# A nanobody against a ribonuclease P protein

The binder covers a surface made mostly of loops on the ribonuclease P protein component from Bryobacterales. This surface takes in a segment near the N-terminus, a proline-rich stretch, the end of a helix with the loop that follows, and part of a strand.

Target sequence: MAGFPKSARILQSKDFRKVYDGGVRFSGPFFAAFCLRDPAPNLAHVFAPPRVGFTVTKTMGCAVVRNRMKRRLREALRPRLALLGGGWEIVLNARSRILLAPFAEIEREVEKLFFKCNG

Starting nanobody (VHH): EVQLQESGGGLVQAGGSLRLSCAASGSTFYIWQMGWYRQAPGKQREVVAVINRPGEINYVDSVKGRFTISRDNAKNTVYLQMNSLKPEDTAVYYCNVLLYGDGWYDEWGKGTLVTVSS

In silico complex, binder last:
């Protein structure tokens, strides 16, 4: 099963802090999101493709539960990431309701987020 | 595994126009950014223009106002309309795509020669 690839992830603590500090917060039933954008072309005159970071607080449960929460969120985002414009960095914090939600509802909430990002 | 086929290159007099096309085939659903690069004899390959899937566009300064990039997502084809061509536009033009698969990665076409005579 293909995971969410490293080149499309936010992985470094400093990059998470940058998004939290400068990003706009959106709340939904299955996740909170912090969204930061630098739409300018990079020094090579091309657009940077979008990147996403995933978080779940340790108080949500054991590692198996937290990994399942992240996986459901990653699966909803993976086929939609290419719809975002250049320069987006988004941190998603999964909420426990994501464990029981019908997957189609998770997908709709991701689409709502991305519509706000592109709109 | 995307294959790119450029067309539209050729010889043209200064002031003339050409339209380059690049058709992508294969696993094209995840193509995010398409673009044109060029390499003149003895020079490094440089970006000419890019367009991403939502339609955001960037050009190198030397071609702004003369070149227009566009894409047809239904045909997975990117175009470069080149007007007011100058001898310094002479180069091999390469199609490039950036796509999302197992990560973000590039694919390149084989190139099409554009020669602009004075």
């Amino acid at each position: 099963m293909a995971g969410f690839p490293k080149s499309a992830r936010i992985l470094q603590s400093k990059d998470f802090r940058k998004v939290y500090d400068g990003g706009v917060r959106f709340s939904g039933p299955f996740f909170a999101a912090f969204c930061l954008r630098d739409p300018a072309p990079n020094l090579a005159h091309v657009f940077a493709p979008p990147r996403v970071g995933f978080t779940v607080t340790k108080t949500m449960g054991c590692a198996v539960v937290r990994n399942r929460m992240k996986r459901r969120l990653r699966e909803a985002l993976r086929p939609r990431l290419a719809l975002l414009g250049g320069g987006w960095e988004i941190v998603l914090n999964a909420r426990s309701r994501i464990l029981l939600a019908p997957f189609a509802e998770i997908e709709r909430e991701v689409e709502k987020l991305f519509f706000k990002c592109n709109g | 595994e995307v294959q790119l086929q450029e067309s539209g290159g050729g010889l043209v007099q200064a002031g003339g126009s050409l339209r380059l096309s690049c058709a992508a085939s294969g696993s094209t659903f995840y193509i995010w950014q398409m673009g044109w690069y060029r390499q003149a004899p003895g020079k490094q390959r440089e970006v000419v223009a890019v367009i991403n899937r939502p339609g955001e566009i960037n050009y190198v300064d030397s071609v702004k106002g003369r070149f227009t990039i566009s894409r047809d997502n239904a045909k997975n084809t990117v175009y470069l309309q080149m007007n007011s061509l100058k001898p310094e536009d002479t180069a091999v033009y390469y199609c490039n795509v950036l796509l999302y698969g197992d990560g973000w990665y590039d694919e390149w076409g084989k190139g099409t020669l554009v020669t602009v005579s004075s």

All structures and outcomes here come from computation, and none has been measured. Residues are numbered sequentially along each chain, with no antibody scheme. Each step mutates the best design so far, called the parent.

## The CDR3 and CDR2 contacts

Step 1. Are Y100E and G101T bad news for predicted binding?

Prediction: Yes, binding suffers badly, and the parent stays. In the binder's CDR3, Tyr100 rests on target Pro5, Arg78 and Leu81, while Gly101 grazes Pro5. The variant has no reliable pose. Glutamate probably suits this largely nonpolar patch poorly, and threonine may restrict the loop, but their effects cannot be separated.

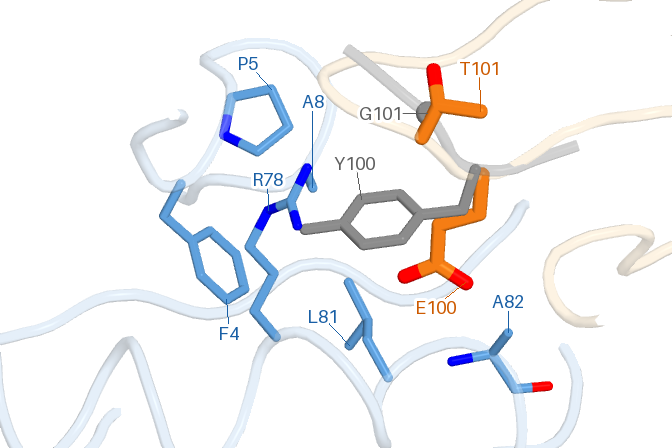
Y100E and G101T laid onto the parent's pose near target Pro5, Arg78 and Leu81, with old side chains gray, new ones orange and target residues blue. Each close-up shows one of several predicted models, with close polar atoms joined by dashes; only those that persist from model to model count as bonds in the text.

Step 2. Is the V50Y, N52K variant a predicted improvement over the parent?

Prediction: No, it is a long way backward and is dropped. In CDR2, binder Val50 sits against target Val46 and Phe47, and Asn52 brushes Phe47, Gly85 and Gly86. No trustworthy complex emerges. A bulky ring and a long, charged side chain may crowd a space that held smaller residues.

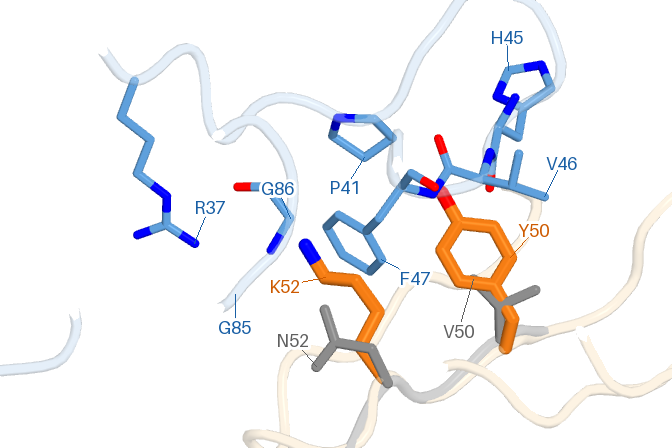
V50Y and N52K overlaid on the parent's pose, with target Val46, Phe47, Gly85 and Gly86.

Step 3. Where do R53Y, N58T and D102E together belong: stronger binder, weaker binder or no change?

Prediction: No change, so the parent remains. Binder Tyr53 lies on target Leu83, as arginine does. Binder Thr58 gives up asparagine's contact with target Pro41 and its hydrogen bond to the His45 backbone, but leans on His45 and Phe47. Binder Glu102, like aspartate, only skims target Pro5. These exchanges may be minor or may cancel.

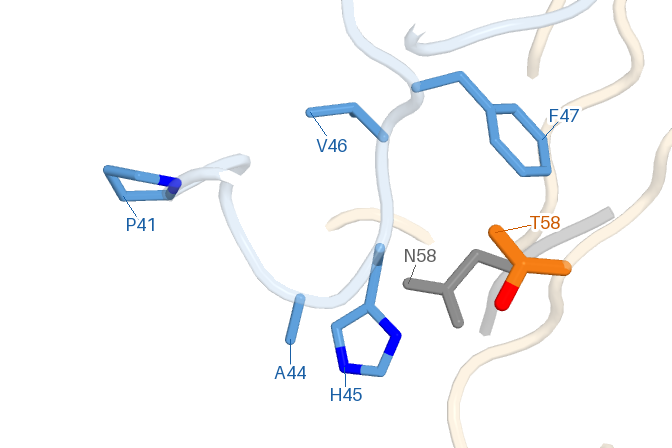
N58T with target Pro41, His45 and Phe47.

## The face around the target's prolines

Step 4. Do W32F and P54L reduce the binder's predicted hold on the target?

Prediction: Yes, the hold is reduced, and neither is kept. In CDR1, binder Trp32 spans target Phe47 to Pro50, plus Ala82, Gly85 and Gly86, and hydrogen-bonds to the backbone of Ala82 and Leu84. Binder Pro54 touches target Gly85. The variant's placement is uncertain. Phenylalanine is smaller and lacks tryptophan's ring NH donor, though removing the proline could also unsettle CDR2.

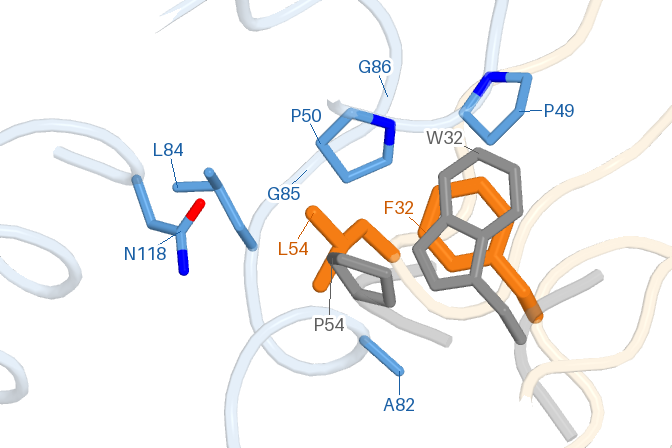
W32F and P54L with target Pro49, Pro50, Ala82, Leu84 and Gly85.

Step 5. Are Y30F, L98D and G103A likely to make the binder stickier?

Prediction: No, likely far less sticky, and the parent stands. Binder Tyr30 contacts target Pro79, binder Leu98 covers target Pro49, and binder Gly103 lies just within reach of target Pro5 and Ser7. The variant finds no dependable pose. Placing charged aspartate against a nonpolar proline ring is a plausible cause, although the other mutations may contribute.

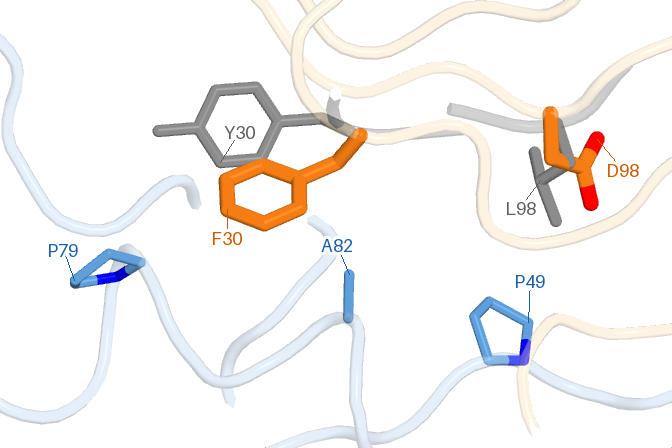
Y30F and L98D laid onto the parent's pose, with target Pro49, Pro79 and Ala82.

Step 6. Is Y100W worth synthesizing if the goal is tighter binding?

Prediction: Yes, likely worth it, and it becomes the parent. Binder Trp100 keeps tyrosine's contacts with target Pro5, Arg78 and Leu81, reaches Phe4, Ala8 and Ala82 as well, and hydrogen-bonds to the Arg78 backbone. Binder Asp102 also gains a salt bridge with target Arg78. The larger ring appears to fill the patch between the N-terminal segment and the helix more completely.

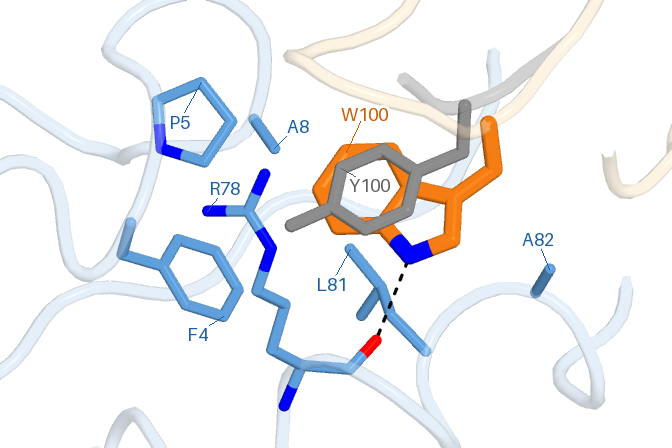
Y100W with target Phe4, Pro5, Ala8, Arg78, Leu81 and Ala82.

Step 7. Do E56K, D102M and W104F spell trouble for predicted binding?

Prediction: Yes, serious trouble, so all are discarded. Binder Glu56 and Asp102 form salt bridges with target Arg37 and Arg78, respectively. Binder Trp104 nestles among target Ala8, Pro49, Pro50, Leu81 and Ala82 and hydrogen-bonds to the Pro50 backbone. No convincing pose survives. Reversing one charge, removing another and shrinking the ring could each do harm.

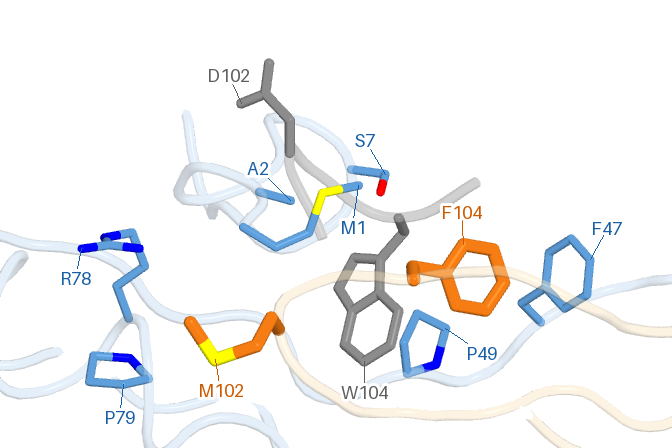
W104F and D102M with target Ser7, Pro49 and Arg78.

Step 8. Does the Y30P, N52Q, R53Y variant improve on the parent's predicted binding?

Prediction: Yes, an improvement, and all three are carried forward. Binder Pro30 meets target Ala82, as Tyr30 does in this parent. Binder Gln52 reaches farther than asparagine, resting on target Phe47 and hydrogen-bonding to its backbone, while binder Gln33 loses its own bond there and Trp32 leaves target Phe47 and Ala48. Binder Tyr53 settles on target Leu83, where Arg53 no longer makes steady contact. This step alone cannot apportion the gain.

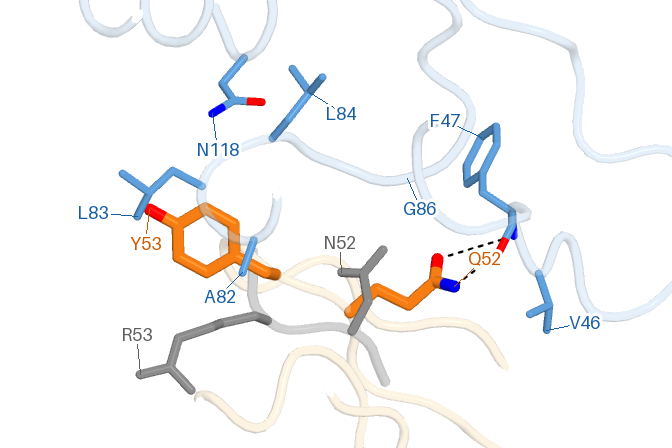
R53Y and N52Q with target Phe47, Ala82 and Leu83.

Step 9. Which bin fits W104L: stronger binder, weaker binder or no change?

Prediction: Much weaker binder, so tryptophan stays. Binder Trp104 fits against target Ala8, Pro49, Pro50 and Leu81 and hydrogen-bonds to the Pro50 backbone. With leucine, the complex cannot be placed reliably. Because this mutation comes alone, it suggests that hydrophobicity is not enough: the site seems to need the broad ring, its NH donor or both.

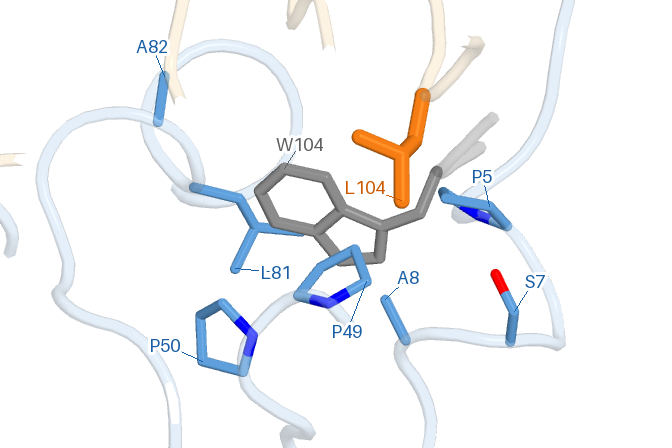
W104L with target Ala8, Pro49, Pro50 and Leu81.

## The CDR2 edge

Step 10. Do N58A and D106N loosen the predicted hold?

Prediction: No, the hold becomes firmer, and this is the new parent. Binder Asn58 touches target His45 and hydrogen-bonds to its backbone, whereas Ala58 sits on target Val46. Binder position 106 has no lasting contact either way. A small nonpolar contact may serve better than a hydrogen bond that competes with water, but the charge lost at 106 could also matter.

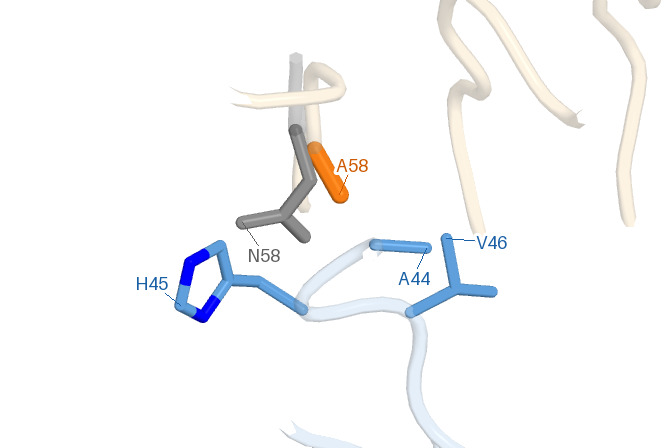
N58A with target Ala44, His45 and Val46.

Step 11. Is E56D expected to make the binder stickier?

Prediction: No, likely unchanged, and glutamate is retained. Binder Asp56 preserves the salt bridge with target Arg37 but loses the contact with Phe47, while binder Pro54 picks up target Asn118. The negative charge appears to matter more here than side-chain length.

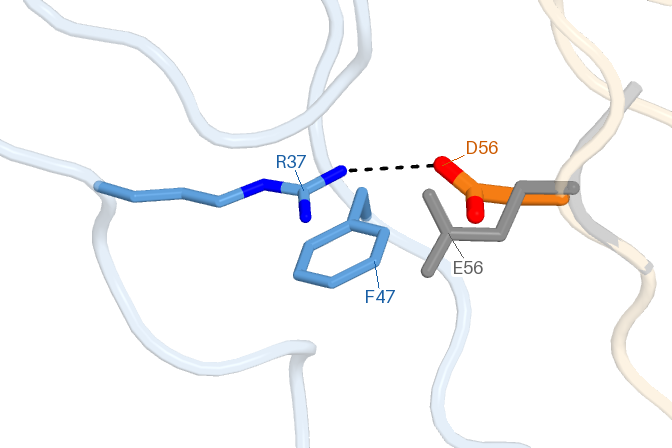
E56D with target Arg37 and Phe47.

Step 12. For tighter binding, is the Y53F, L98F, D102S variant worth making?

Prediction: No, it probably binds worse and is set aside. Binder Phe53 keeps target Leu83 and adds Leu84, and binder Phe98 keeps target Pro49 and adds His45. However, binder Ser102 cannot form aspartate's salt bridge with target Arg78, and binder Gln52 shifts its packing from target Phe47 to Val46. The lost charge pair may outweigh the added nonpolar contact.

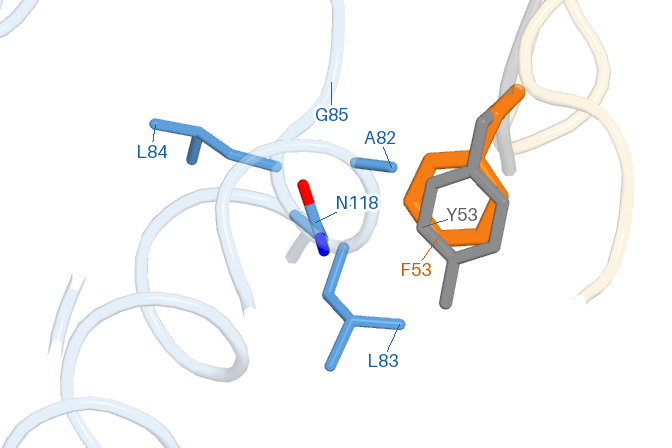
Y53F with target Ala82, Leu83 and Leu84.

Step 13. Are Y53F, L98M and G103D bad news for modelled binding?

Prediction: No, the news is neutral, and the parent stays. Binder Phe53 and Met98 maintain the contacts with target Leu83 and Pro49, respectively. Binder Asp103 meets target Pro5 and hydrogen-bonds to Ser7, both barely reached by glycine, but binder Trp100 loses target Phe4 and Trp104 loses Ala8. Gains and losses may balance. The result also suggests that Y53F is not the main problem in step 12.

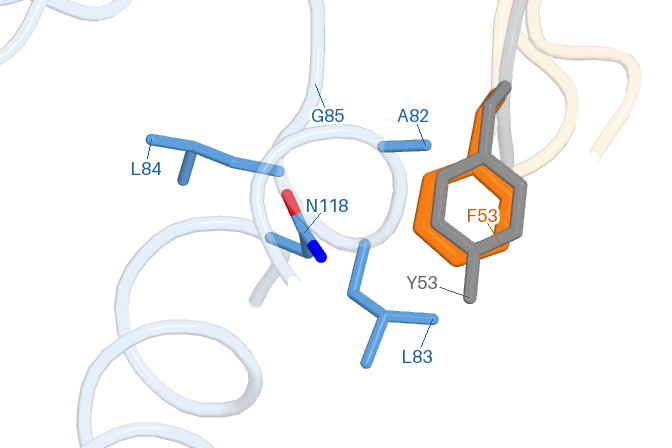
Y53F with target Leu83, Leu84 and Gly85.

## The target's arginines and leucines

Step 14. Is the E56L, D102G variant predicted to outdo the parent?

Prediction: No, it falls far behind and is dropped. Binder Leu56 still touches target Phe47 but cannot pair with Arg37, and Gly102 forfeits the salt bridge to target Arg78. Binder Gly101 also loses its backbone hydrogen bond to Arg78, and Leu98 slips off target Pro49. Together with step 11, this suggests that acidic partners for the arginines matter, though neither bridge is removed alone.

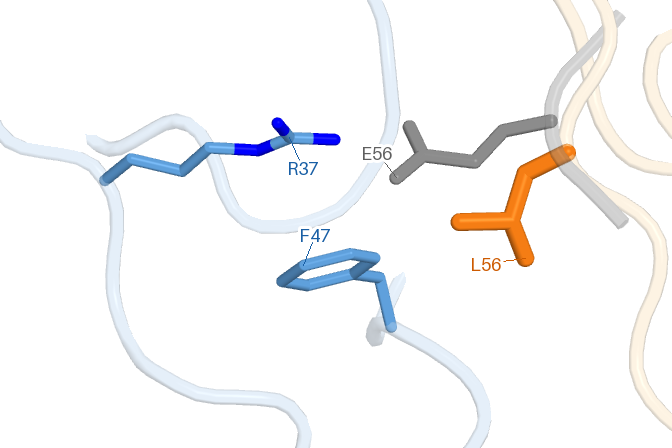
E56L with target Arg37 and Phe47.

Step 15. How does Y53R sort: stronger binder, weaker binder or no change?

Prediction: Weaker binder, so tyrosine remains. Binder Tyr53 lies against target Leu83, whereas arginine merely skirts the loop from Ala82 to Gly86. In this parent, an aromatic ring seems to suit the leucine better than a flexible, charged chain. R53Y therefore probably helps in step 8, although it brings no net gain with its companions in step 3.

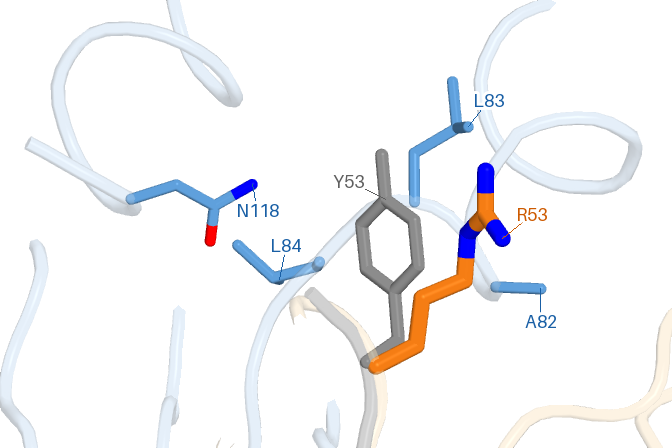
Y53R with target Ala82, Leu83 and Leu84.

Step 16. Do Y53L and W100Y weaken the predicted grip on the target?

Prediction: Yes, the grip is greatly reduced, and both are rejected. Binder Leu53 leaves target Leu83 and only grazes Ala82. Binder Tyr100 retains target Pro5, Leu81 and Ala82 but loses Phe4, Ala8 and the hydrogen bond to the Arg78 backbone. Undoing step 6 probably explains part of the decline, and leucine's shorter reach may add to it.

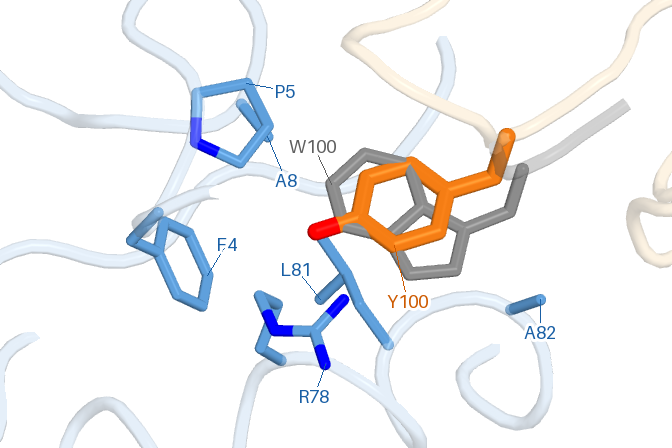
W100Y with target Phe4, Pro5, Ala8, Arg78 and Leu81.

## What the target wants from a binder

The best design is that of step 10, carrying Y30P, N52Q, R53Y, N58A, Y100W and D106N. It has a confidently modelled interface and is predicted to bind far better than the start.

Final sequence: EVQLQESGGGLVQAGGSLRLSCAASGSTFPIWQMGWYRQAPGKQREVVAVIQYPGEIAYVDSVKGRFTISRDNAKNTVYLQMNSLKPEDTAVYYCNVLLWGDGWYNEWGKGTLVTVSS

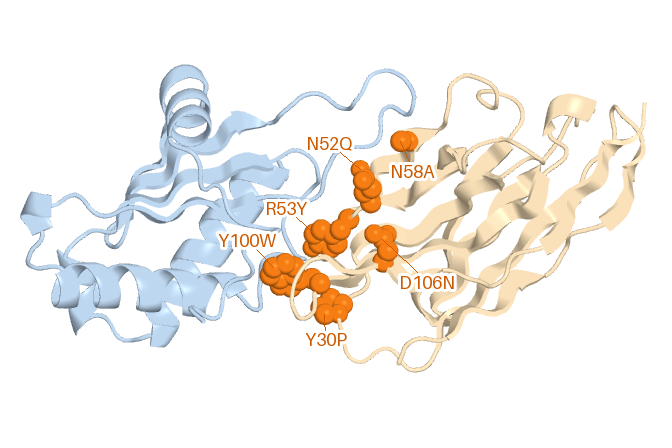
The final complex, with the target pale blue, the binder pale orange and side chains that differ from the start as orange spheres.

The predictions favor large rings that cover nonpolar patches and also hydrogen-bond to the target's backbone. Binder Trp100 does this between target Phe4 and Leu81, and Trp104 beside target Pro49 and Pro50, each supported by a single mutation. Binder Trp32 plays a similar role near target Leu84, though it is never changed alone.

Around these, the predictions favor acidic residues at binder positions 56 and 102, facing target Arg37 and Arg78. They also favor an aromatic ring at 53 against target Leu83, and leucine or methionine at 98 over target Pro49. With less certainty, binder Gln52 suits target Phe47, and small nonpolar residues at 50 and 58 suit target Val46.

The changes to avoid, on these predictions, are shrinking the tryptophans, removing the acidic partners of the arginines, crowding binder positions 50 and 52, and putting charge on the nonpolar contacts at 53, 98 and 100.